# Mutating a minibinder against a DUF4303 protein

The target is a DUF4303 domain-containing protein from Bacillota.

Target sequence: MIDMERYLYERVKPIIEGWKEEGIYAISFFIETNLVEDNIPVFIVSYNTEADCEEEDELISYRERRWNYASWRQEETPVISDEESTQFLLDWFSEKGIKNVGVEEGEQYDEEFRYIGKGPNGLYELLEVITTVAKRLHAEEVIKNKFGKEIPIIVHDLEYPWYMIEATEKANPPGLVDEFIEAVENGFED

Starting binder: DFEKRIKQLYIEFMKAIRKLRKMFKDLGVLSYKEFKELKQEIKEEFREELEEVMEEFEEKKKR

A model of the two together, with the target as the first chain:
Amino acid sequence: MIDMERYLYERVKPIIEGWKEEGIYAISFFIETNLVEDNIPVFIVSYNTEADCEEEDELISYRERRWNYASWRQEETPVISDEESTQFLLDWFSEKGIKNVGVEEGEQYDEEFRYIGKGPNGLYELLEVITTVAKRLHAEEVIKNKFGKEIPIIVHDLEYPWYMIEATEKANPPGLVDEFIEAVENGFED
Amino acid sequence: DFEKRIKQLYIEFMKAIRKLRKMFKDLGVLSYKEFKELKQEIKEEFREELEEVMEEFEEKKKR
Repeated sequence: MIDMERYLYERVKPIIEGWKEEGIYAISFFIETNLVEDNIPVFIVSYNTEADCEEEDELISYRERRWNYASWRQEETPVISDEESTQFLLDWFSEKGIKNVGVEEGEQYDEEFRYIGKGPNGLYELLEVITTVAKRLHAEEVIKNKFGKEIPIIVHDLEYPWYMIEATEKANPPGLVDEFIEAVENGFED
Repeated sequence: DFEKRIKQLYIEFMKAIRKLRKMFKDLGVLSYKEFKELKQEIKEEFREELEEVMEEFEEKKKR
């Protein structure tokens, strides 16, 4: 039996503990299916600092600079990306009996044109594990010990669909991600 | 620089997807089939551009 939670936790924890920058206020758990052919998820960990979002940029608002990953520093550390880690993920999908990995099946929009899809097959199941890893990092005080306080772990892609907001809410102590969620709901305006 | 180029690609992708969703959801000028096809094209272009940037970065690291 493949223990994906342990695999990810053991890879993510030392990345976070090794960060040297001051003013880190948020952590990115970036899970994206559009980075490679066949829509196999890539999982990348990164962060942003107060200095990064205080730096003015053209017409991008402070709220967007602070909460939109596309505006953050792009100093990324891959966790699932190379051949070995990708194969480990594929083996895990196979063990879970997930078929047609990378294919988005079923109805993606309801009668009111609201997105109700769960992404390509395999993604939602992986997000449940990644959420558990983030919860564990908070519960075992890895975050608190490293930063002196709890800081948000944003679980996301580049589209911020409902299931990524759900994952972010579940991954963090209550209230910790409220500013991020509000920013997404307002389309990063203001 | 590599970081700035990656940031630009992410922003362009987000803008393209937002525009497409607005055309489908708010303006009603696309069928569901058209929306899905155009979304796939945007994803493919993004992947191709990202691969080009990654290749250029790897070549520069070789000196």

All structures and changes in binding described here are computed predictions, not measurements.

## I6N

Would you expect I6N to destabilise the binder–target complex? Yes, the complex is predicted to be less stable. Ile6, in the binder's first helix, rests against target Gln74. With asparagine there, the binder cannot be placed reliably on the target, so there are no new contacts to compare. Isoleucine stays.

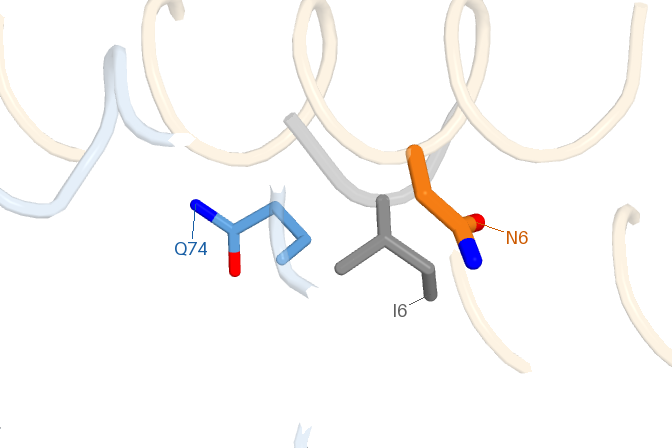
I6N beside target Gln74, with the old side chain in gray, the new one in orange and the target in blue. Dashes in these pictures mark polar contacts in a single prediction; the description keeps to bonds found in a majority of the models.

## E3R

Does the E3R variant still hold onto the target as well as before? Yes, and it is predicted to hold even better. Binder Glu3, early in the first helix, touches target Gln74 and hydrogen-bonds to its backbone. Arginine instead forms a salt bridge with target Glu75, an acidic neighbour that plausibly favors a positive charge. E3R is carried forward.

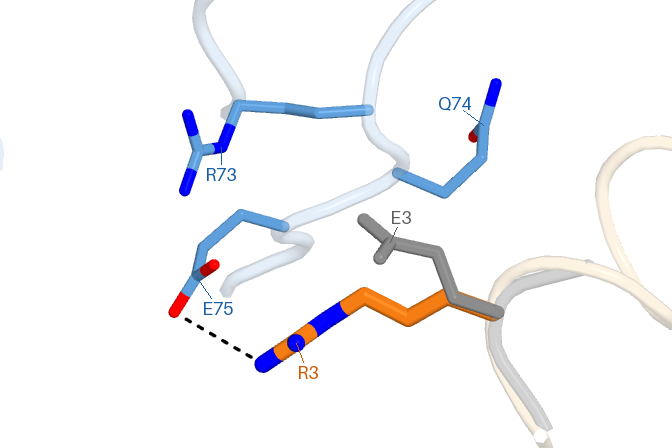
E3R with target Arg73, Gln74 and Glu75.

## Y10R+F13Y

Is Y10R+F13Y a gain, a loss or a wash? A predicted gain, and both mutations are kept. Binder Tyr10 lies against target Phe30, Tyr69, Ala70, Gln74 and Leu158 and hydrogen-bonds to Glu76. Arginine retains that packing except at Tyr69, hydrogen-bonds to Gln74 and forms a salt bridge with Glu76.

One turn along, binder Tyr13 preserves phenylalanine's contact with target Leu158 and adds a hydrogen bond to Glu159. Binder Tyr32 loses its hydrogen bond to target Gln108. Adding polar bonds while keeping most of the packing may explain the gain, though neither mutation can be credited alone.

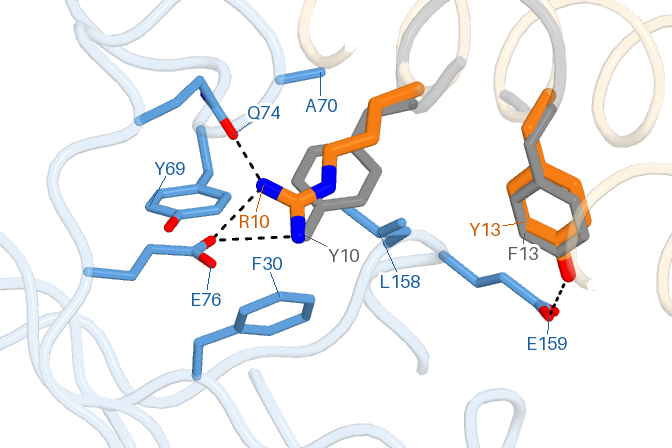
Y10R+F13Y among target residues including Phe30, Gln74, Glu76, Leu158 and Glu159.

## R10N+R18H+Y32A+F46Y

Is R10N+R18H+Y32A+F46Y expected to enhance or reduce affinity? It is expected to reduce it, and the variant is dropped. The short, neutral binder Asn10 still hydrogen-bonds to target Gln74 but loses the Glu76 salt bridge and Phe30 contact. Binder position 18 lets go of target Gly187. In the second helix, Ala32 gives up target Tyr109, while Tyr46 touches target Leu158 as phenylalanine does. Any of these losses could contribute, despite new contacts from binder Arg47 to target Asn34 and Val36.

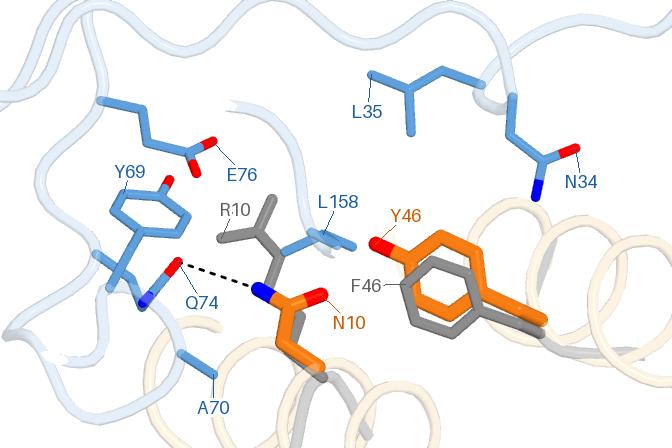
R10N and F46Y with target residues including Asn34, Gln74, Glu76 and Leu158.

## R3F+R47K

Is the effect of R3F+R47K on affinity enhancing, neutral or detrimental? Detrimental, by prediction. Binder Phe3 touches target Glu75 but cannot form arginine's salt bridge, and second-helix Lys47 loses the contact with target Leu35. Removing a positive charge from near target Arg73 apparently does not compensate. Both arginines stay.

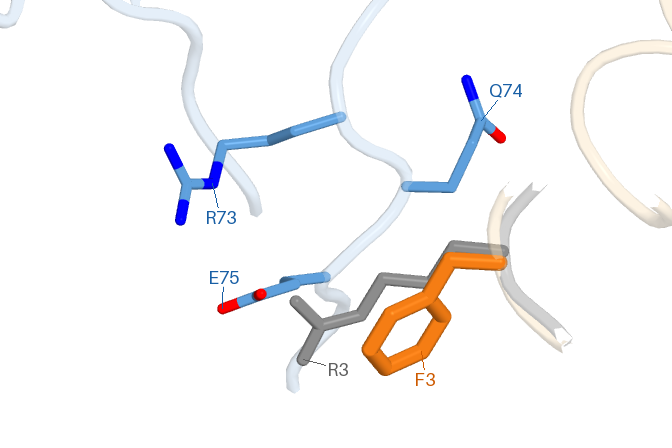
R3F beside target Arg73, Gln74 and Glu75.

## I11L

Does binding rise after I11L? Yes, predicted binding rises, making this the best design so far. Both side chains sit against target Ala70 from the first helix, so the contacts do not explain the gain. Leucine generally suits a helix better than isoleucine, which branches close to the backbone, and that may help.

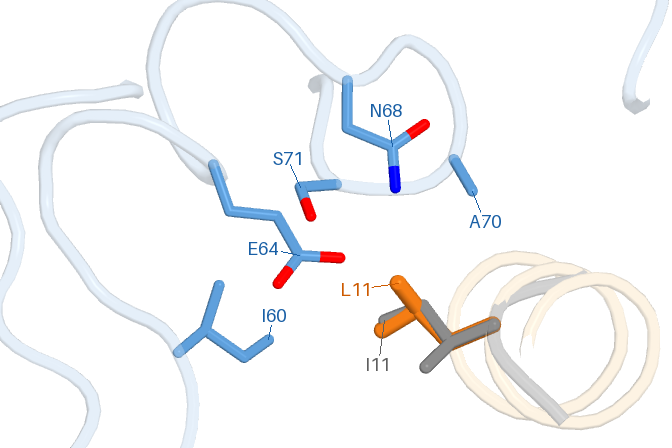
I11L with target Ile60, Glu64, Asn68, Ala70 and Ser71.

## Y13F+F24E

Would you expect Y13F+F24E to destabilise the complex? Yes, the modelled complex is less stable, and neither mutation is kept. Without its hydroxyl, binder residue 13 touches target Leu158 and Glu159 but loses hydrogen bonds to Asn34 and Glu159. Late in the first helix, Phe24 meets target Tyr109 and Phe113, whereas glutamate retains only Phe113. The missing bonds, a charge beside aromatic rings, or both could be responsible.

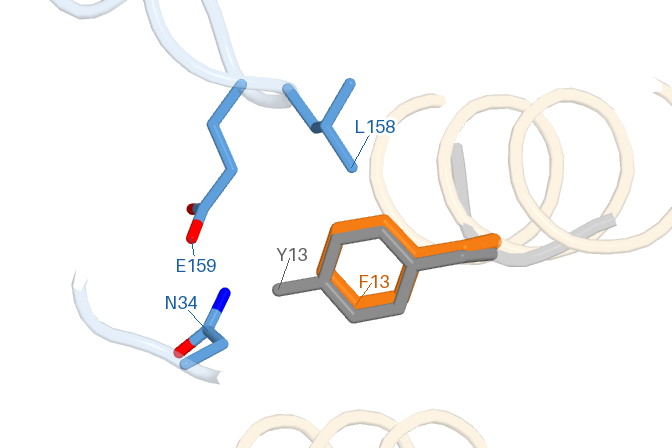
Y13F with target Asn34, Leu158 and Glu159.

## I6K+K7Q+R18S+F24M

Does the I6K+K7Q+R18S+F24M variant hold on as well as the best design so far? Yes, about as well in the prediction, and it is not adopted. Binder Lys6 trades contact with target Gln74 for a salt bridge to Glu76, and binder Gln7 adds hydrogen bonds to the target backbone at Ser71 and Trp72. Binder Ser18 sheds only marginal contacts, while Met24 keeps target Tyr109 but loses Phe113. Gains and losses may cancel, or each may be small.

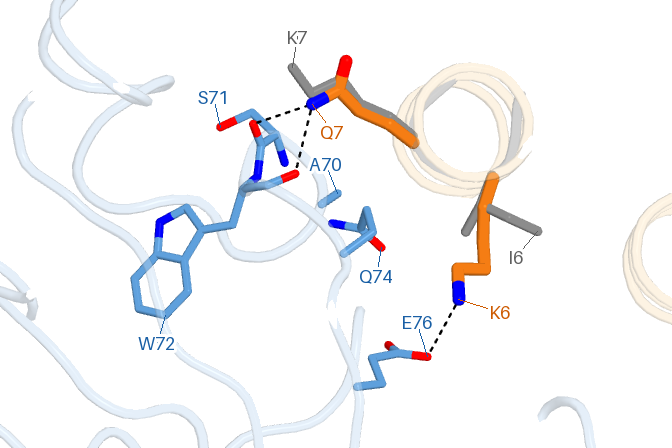
K7Q and I6K with target Ala70, Ser71, Trp72, Gln74 and Glu76.

## R10K+Y32P+K39V+R47Q

A quick check on R10K+Y32P+K39V+R47Q: gain, loss or wash? A predicted loss, so the set is discarded. Binder Lys10 preserves the salt bridge to target Glu76, and binder Pro32 still touches target Tyr109. In the second helix, however, Val39 cannot replace lysine's salt bridge to target Glu159, and Gln47 loses a faint contact with target Asn34. The lost charge pair is a plausible cause, but it is not tested alone.

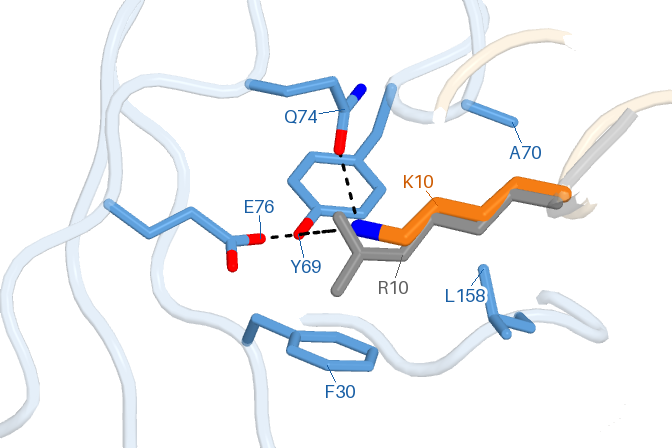
R10K among target Phe30, Tyr69, Ala70, Gln74, Glu76 and Leu158.

## I6L+M14Q

Should I6L+M14Q enhance or reduce affinity? It is expected to enhance it, and both mutations are carried forward. In the first helix, Met14 lies against target Asn68, Leu158 and Tyr160. Glutamine keeps the Leu158 contact and hydrogen-bonds to Asn68 and the Leu158 backbone. Binder Leu6 only grazes target Gln74 and Glu76, while binder Arg47 gains contact with target Val36 and Glu37. An amide may satisfy polar groups that methionine cannot, though the two mutations' effects are not separated.

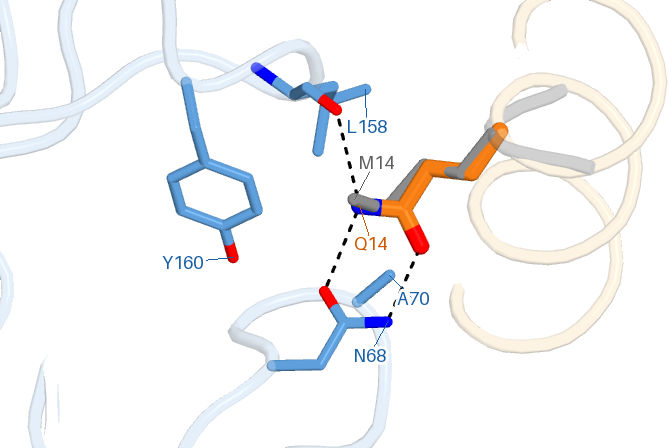
M14Q with target Asn68, Ala70, Leu158 and Tyr160.

## K7Q

How would you classify K7Q: enhancing, neutral or detrimental? Neutral for predicted affinity. Binder Lys7 already hydrogen-bonds to the backbone of target Ser71 and touches Ser71 and Gln74. Glutamine does the same and adds a bond to the Trp72 backbone, while binder Arg47 loses target Glu37. The extra bond brings no evident net benefit, and lysine stays.

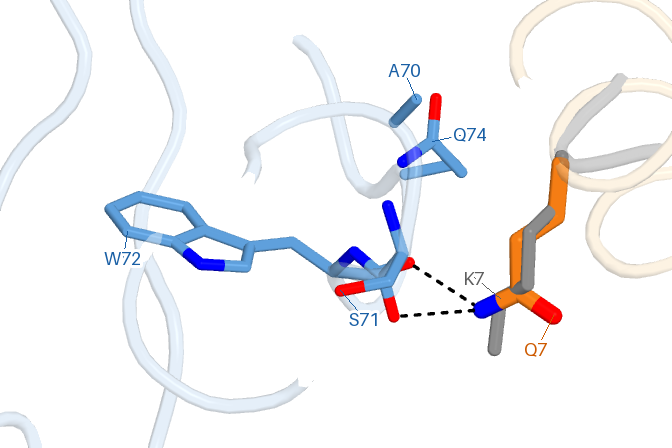
K7Q beside target Ala70, Ser71, Trp72 and Gln74.

## R21G

Does binding rise after R21G? No, predicted binding stays about level. Arg21, in the binder's first helix, lies against target Glu159 and forms a salt bridge with it, while glycine makes no lasting contact. The contacts do not explain why this costs so little, although other binder partners for Glu159 may make the bridge dispensable. Arginine is retained.

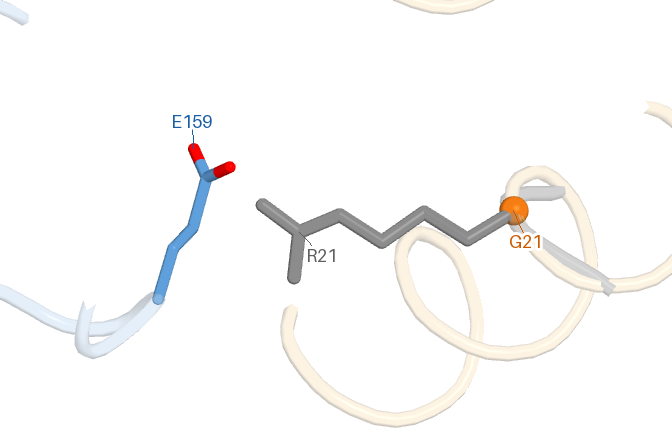
R21G beside target Glu159.

## L6Y

Would you expect L6Y to destabilise the complex? Yes, lower stability is predicted, so leucine stays. Where binder Leu6 only brushes the target, tyrosine presses against target Glu76. Binder Arg10 exchanges its hydrogen bond to target Gln74 for bonds to the Ala70 and Trp72 backbone. Binder Arg3 and Leu50 lose contact with target Gln74 and Leu35, respectively. The bulky ring may disturb its neighbours more than a new salt bridge, from binder Lys7 to target Asp57, can repay.

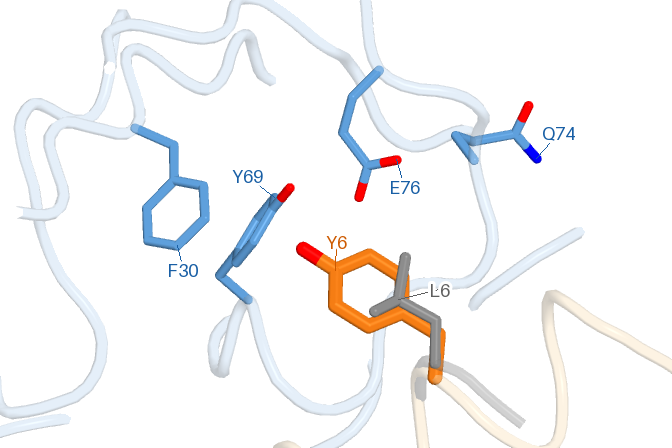
L6Y with target Phe30, Tyr69, Gln74 and Glu76.

## K43Q

Does the K43Q variant hold onto the target as well as before? Yes, it is modelled to hold about as well. In the second helix, Lys43 touches target Asn34 without forming a salt bridge, so its charge may be unnecessary. Glutamine reaches both Asn34 and Leu35, while binder Arg47 and Leu50 lose target Glu37 and Leu35, respectively. The mutation is not kept.

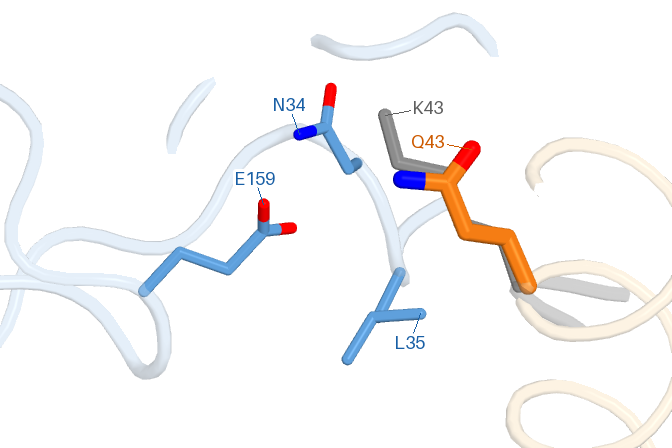
K43Q with target Asn34, Leu35 and Glu159.

## K25M

Is K25M a gain, a loss or a wash? A predicted wash, and lysine stays. Late in the binder's first helix, either side chain only skims target Phe113, which probably leaves a more hydrophobic residue little surface to bury.

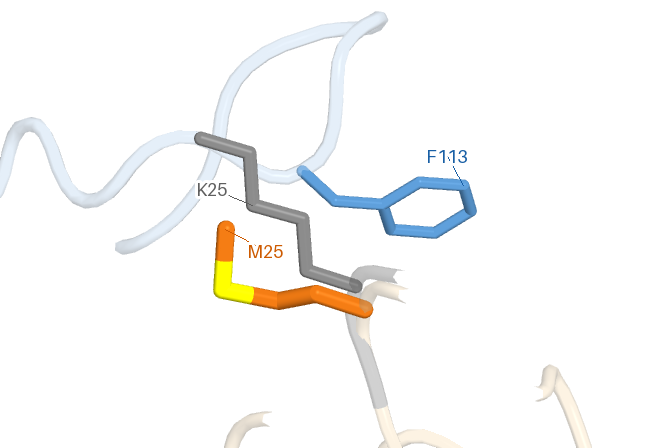
K25M beside target Phe113.

## K7Q+Y32P

Is K7Q+Y32P expected to be affinity-enhancing or affinity-reducing? It is expected to be neither, and the pair is set aside. Binder Gln7 again bonds to the target backbone at Ser71 and Trp72, while binder Pro32 loses tyrosine's contact with target Tyr109. Since K7Q alone is also neutral, the ring at position 32 seems to contribute little in this design.

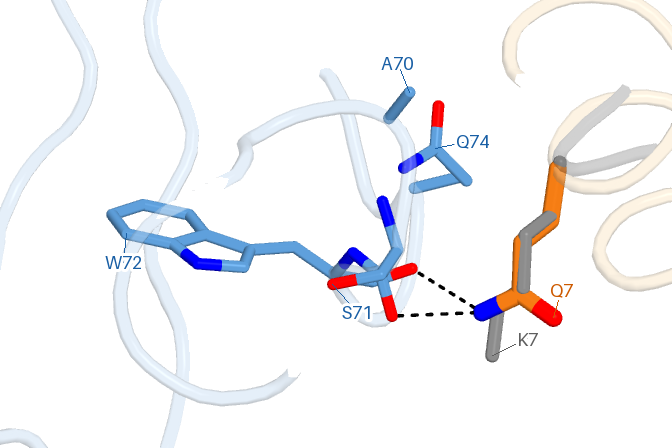
K7Q with target Ala70, Ser71, Trp72 and Gln74.

## L30K+S31D+E44L+E48L

Would you classify L30K+S31D+E44L+E48L as enhancing, neutral or detrimental? Enhancing for predicted affinity, giving a new best design so far. None of the replaced residues contacts the target consistently. In the binder's loop, Lys30 now hydrogen-bonds to the backbone of target Glu111, and Asp31 grazes target Phe113. Leu44 and Leu48, in the second helix, still make no lasting contact.

Binder Arg21 shifts from target Glu159 toward Phe113 and the Glu112 backbone, near the like-charged Arg114. Binder Gln14 and Ile17 lose packing against target Leu158 and Glu159, respectively. Lysine may suit this acidic target loop, but indirect effects of the other mutations could matter too.

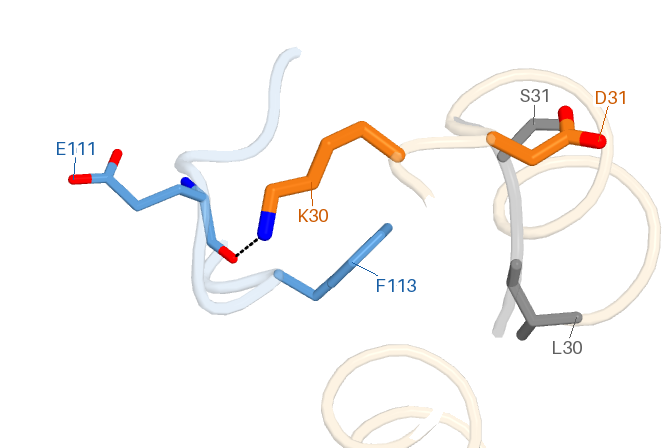
L30K and S31D near target Glu111 and Phe113, with the old binder laid onto the new pose.

## K7S

Does binding rise after K7S? No, computed binding stays roughly flat. Binder Lys7 hydrogen-bonds to the backbone of target Ser71, whereas serine bonds to the backbone of target Ala70 and touches Gln74. One backbone bond appears to substitute for another, and lysine is retained.

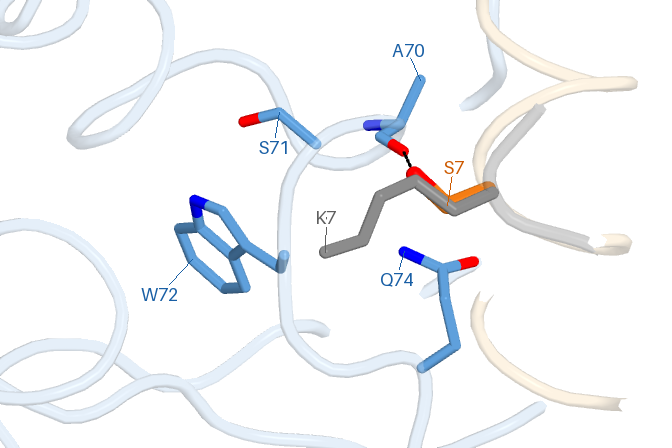
K7S with target Ala70, Ser71, Trp72 and Gln74.

## The final design and what the target favors

The best design overall carries E3R+I6L+Y10R+I11L+F13Y+M14Q+L30K+S31D+E44L+E48L. It is predicted to bind far better than the starting binder, and its interface is modelled with confidence.

Final binder: DFRKRLKQLRLEYQKAIRKLRKMFKDLGVKDYKEFKELKQEIKLEFRLELEEVMEEFEEKKKR

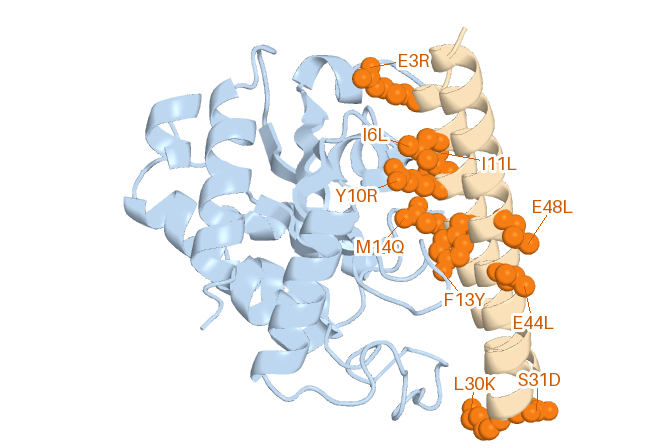
The whole final complex, with the target in pale blue, the binder in pale orange and side chains that differ from the start as orange spheres.

The predictions favor a first helix that combines packing with charged and polar partners for the target. Arginines at binder positions 3 and 10 pair with target Glu75 and Glu76, and leucine at 11 covers target Ala70 and Ser71. Tyrosine at 13 rests on target Leu158 while bonding to Glu159, and glutamine at 14 bonds to target Asn68 and the Leu158 backbone. Only the gains at positions 3 and 11 are isolated by single mutations.

Farther along the binder, the favored design places aromatic residues at 24, 32 and 35 against the patch formed by target Tyr109 and Phe113. Lysines at 30 and 39 reach the target's Glu111 backbone and Glu159, respectively, and arginine at 47 lies along the target loop from Asn34 to Glu37.

Binder position 7 accepts several polar side chains, and single changes at 21, 25 and 43 make little predicted difference where tested. The predictions argue against asparagine or tyrosine at position 6. Less certainly, because the mutations come in groups, they also disfavor removing the positive charge at 3, 10 or 39, removing the hydroxyl at 13, or placing an acid at 24.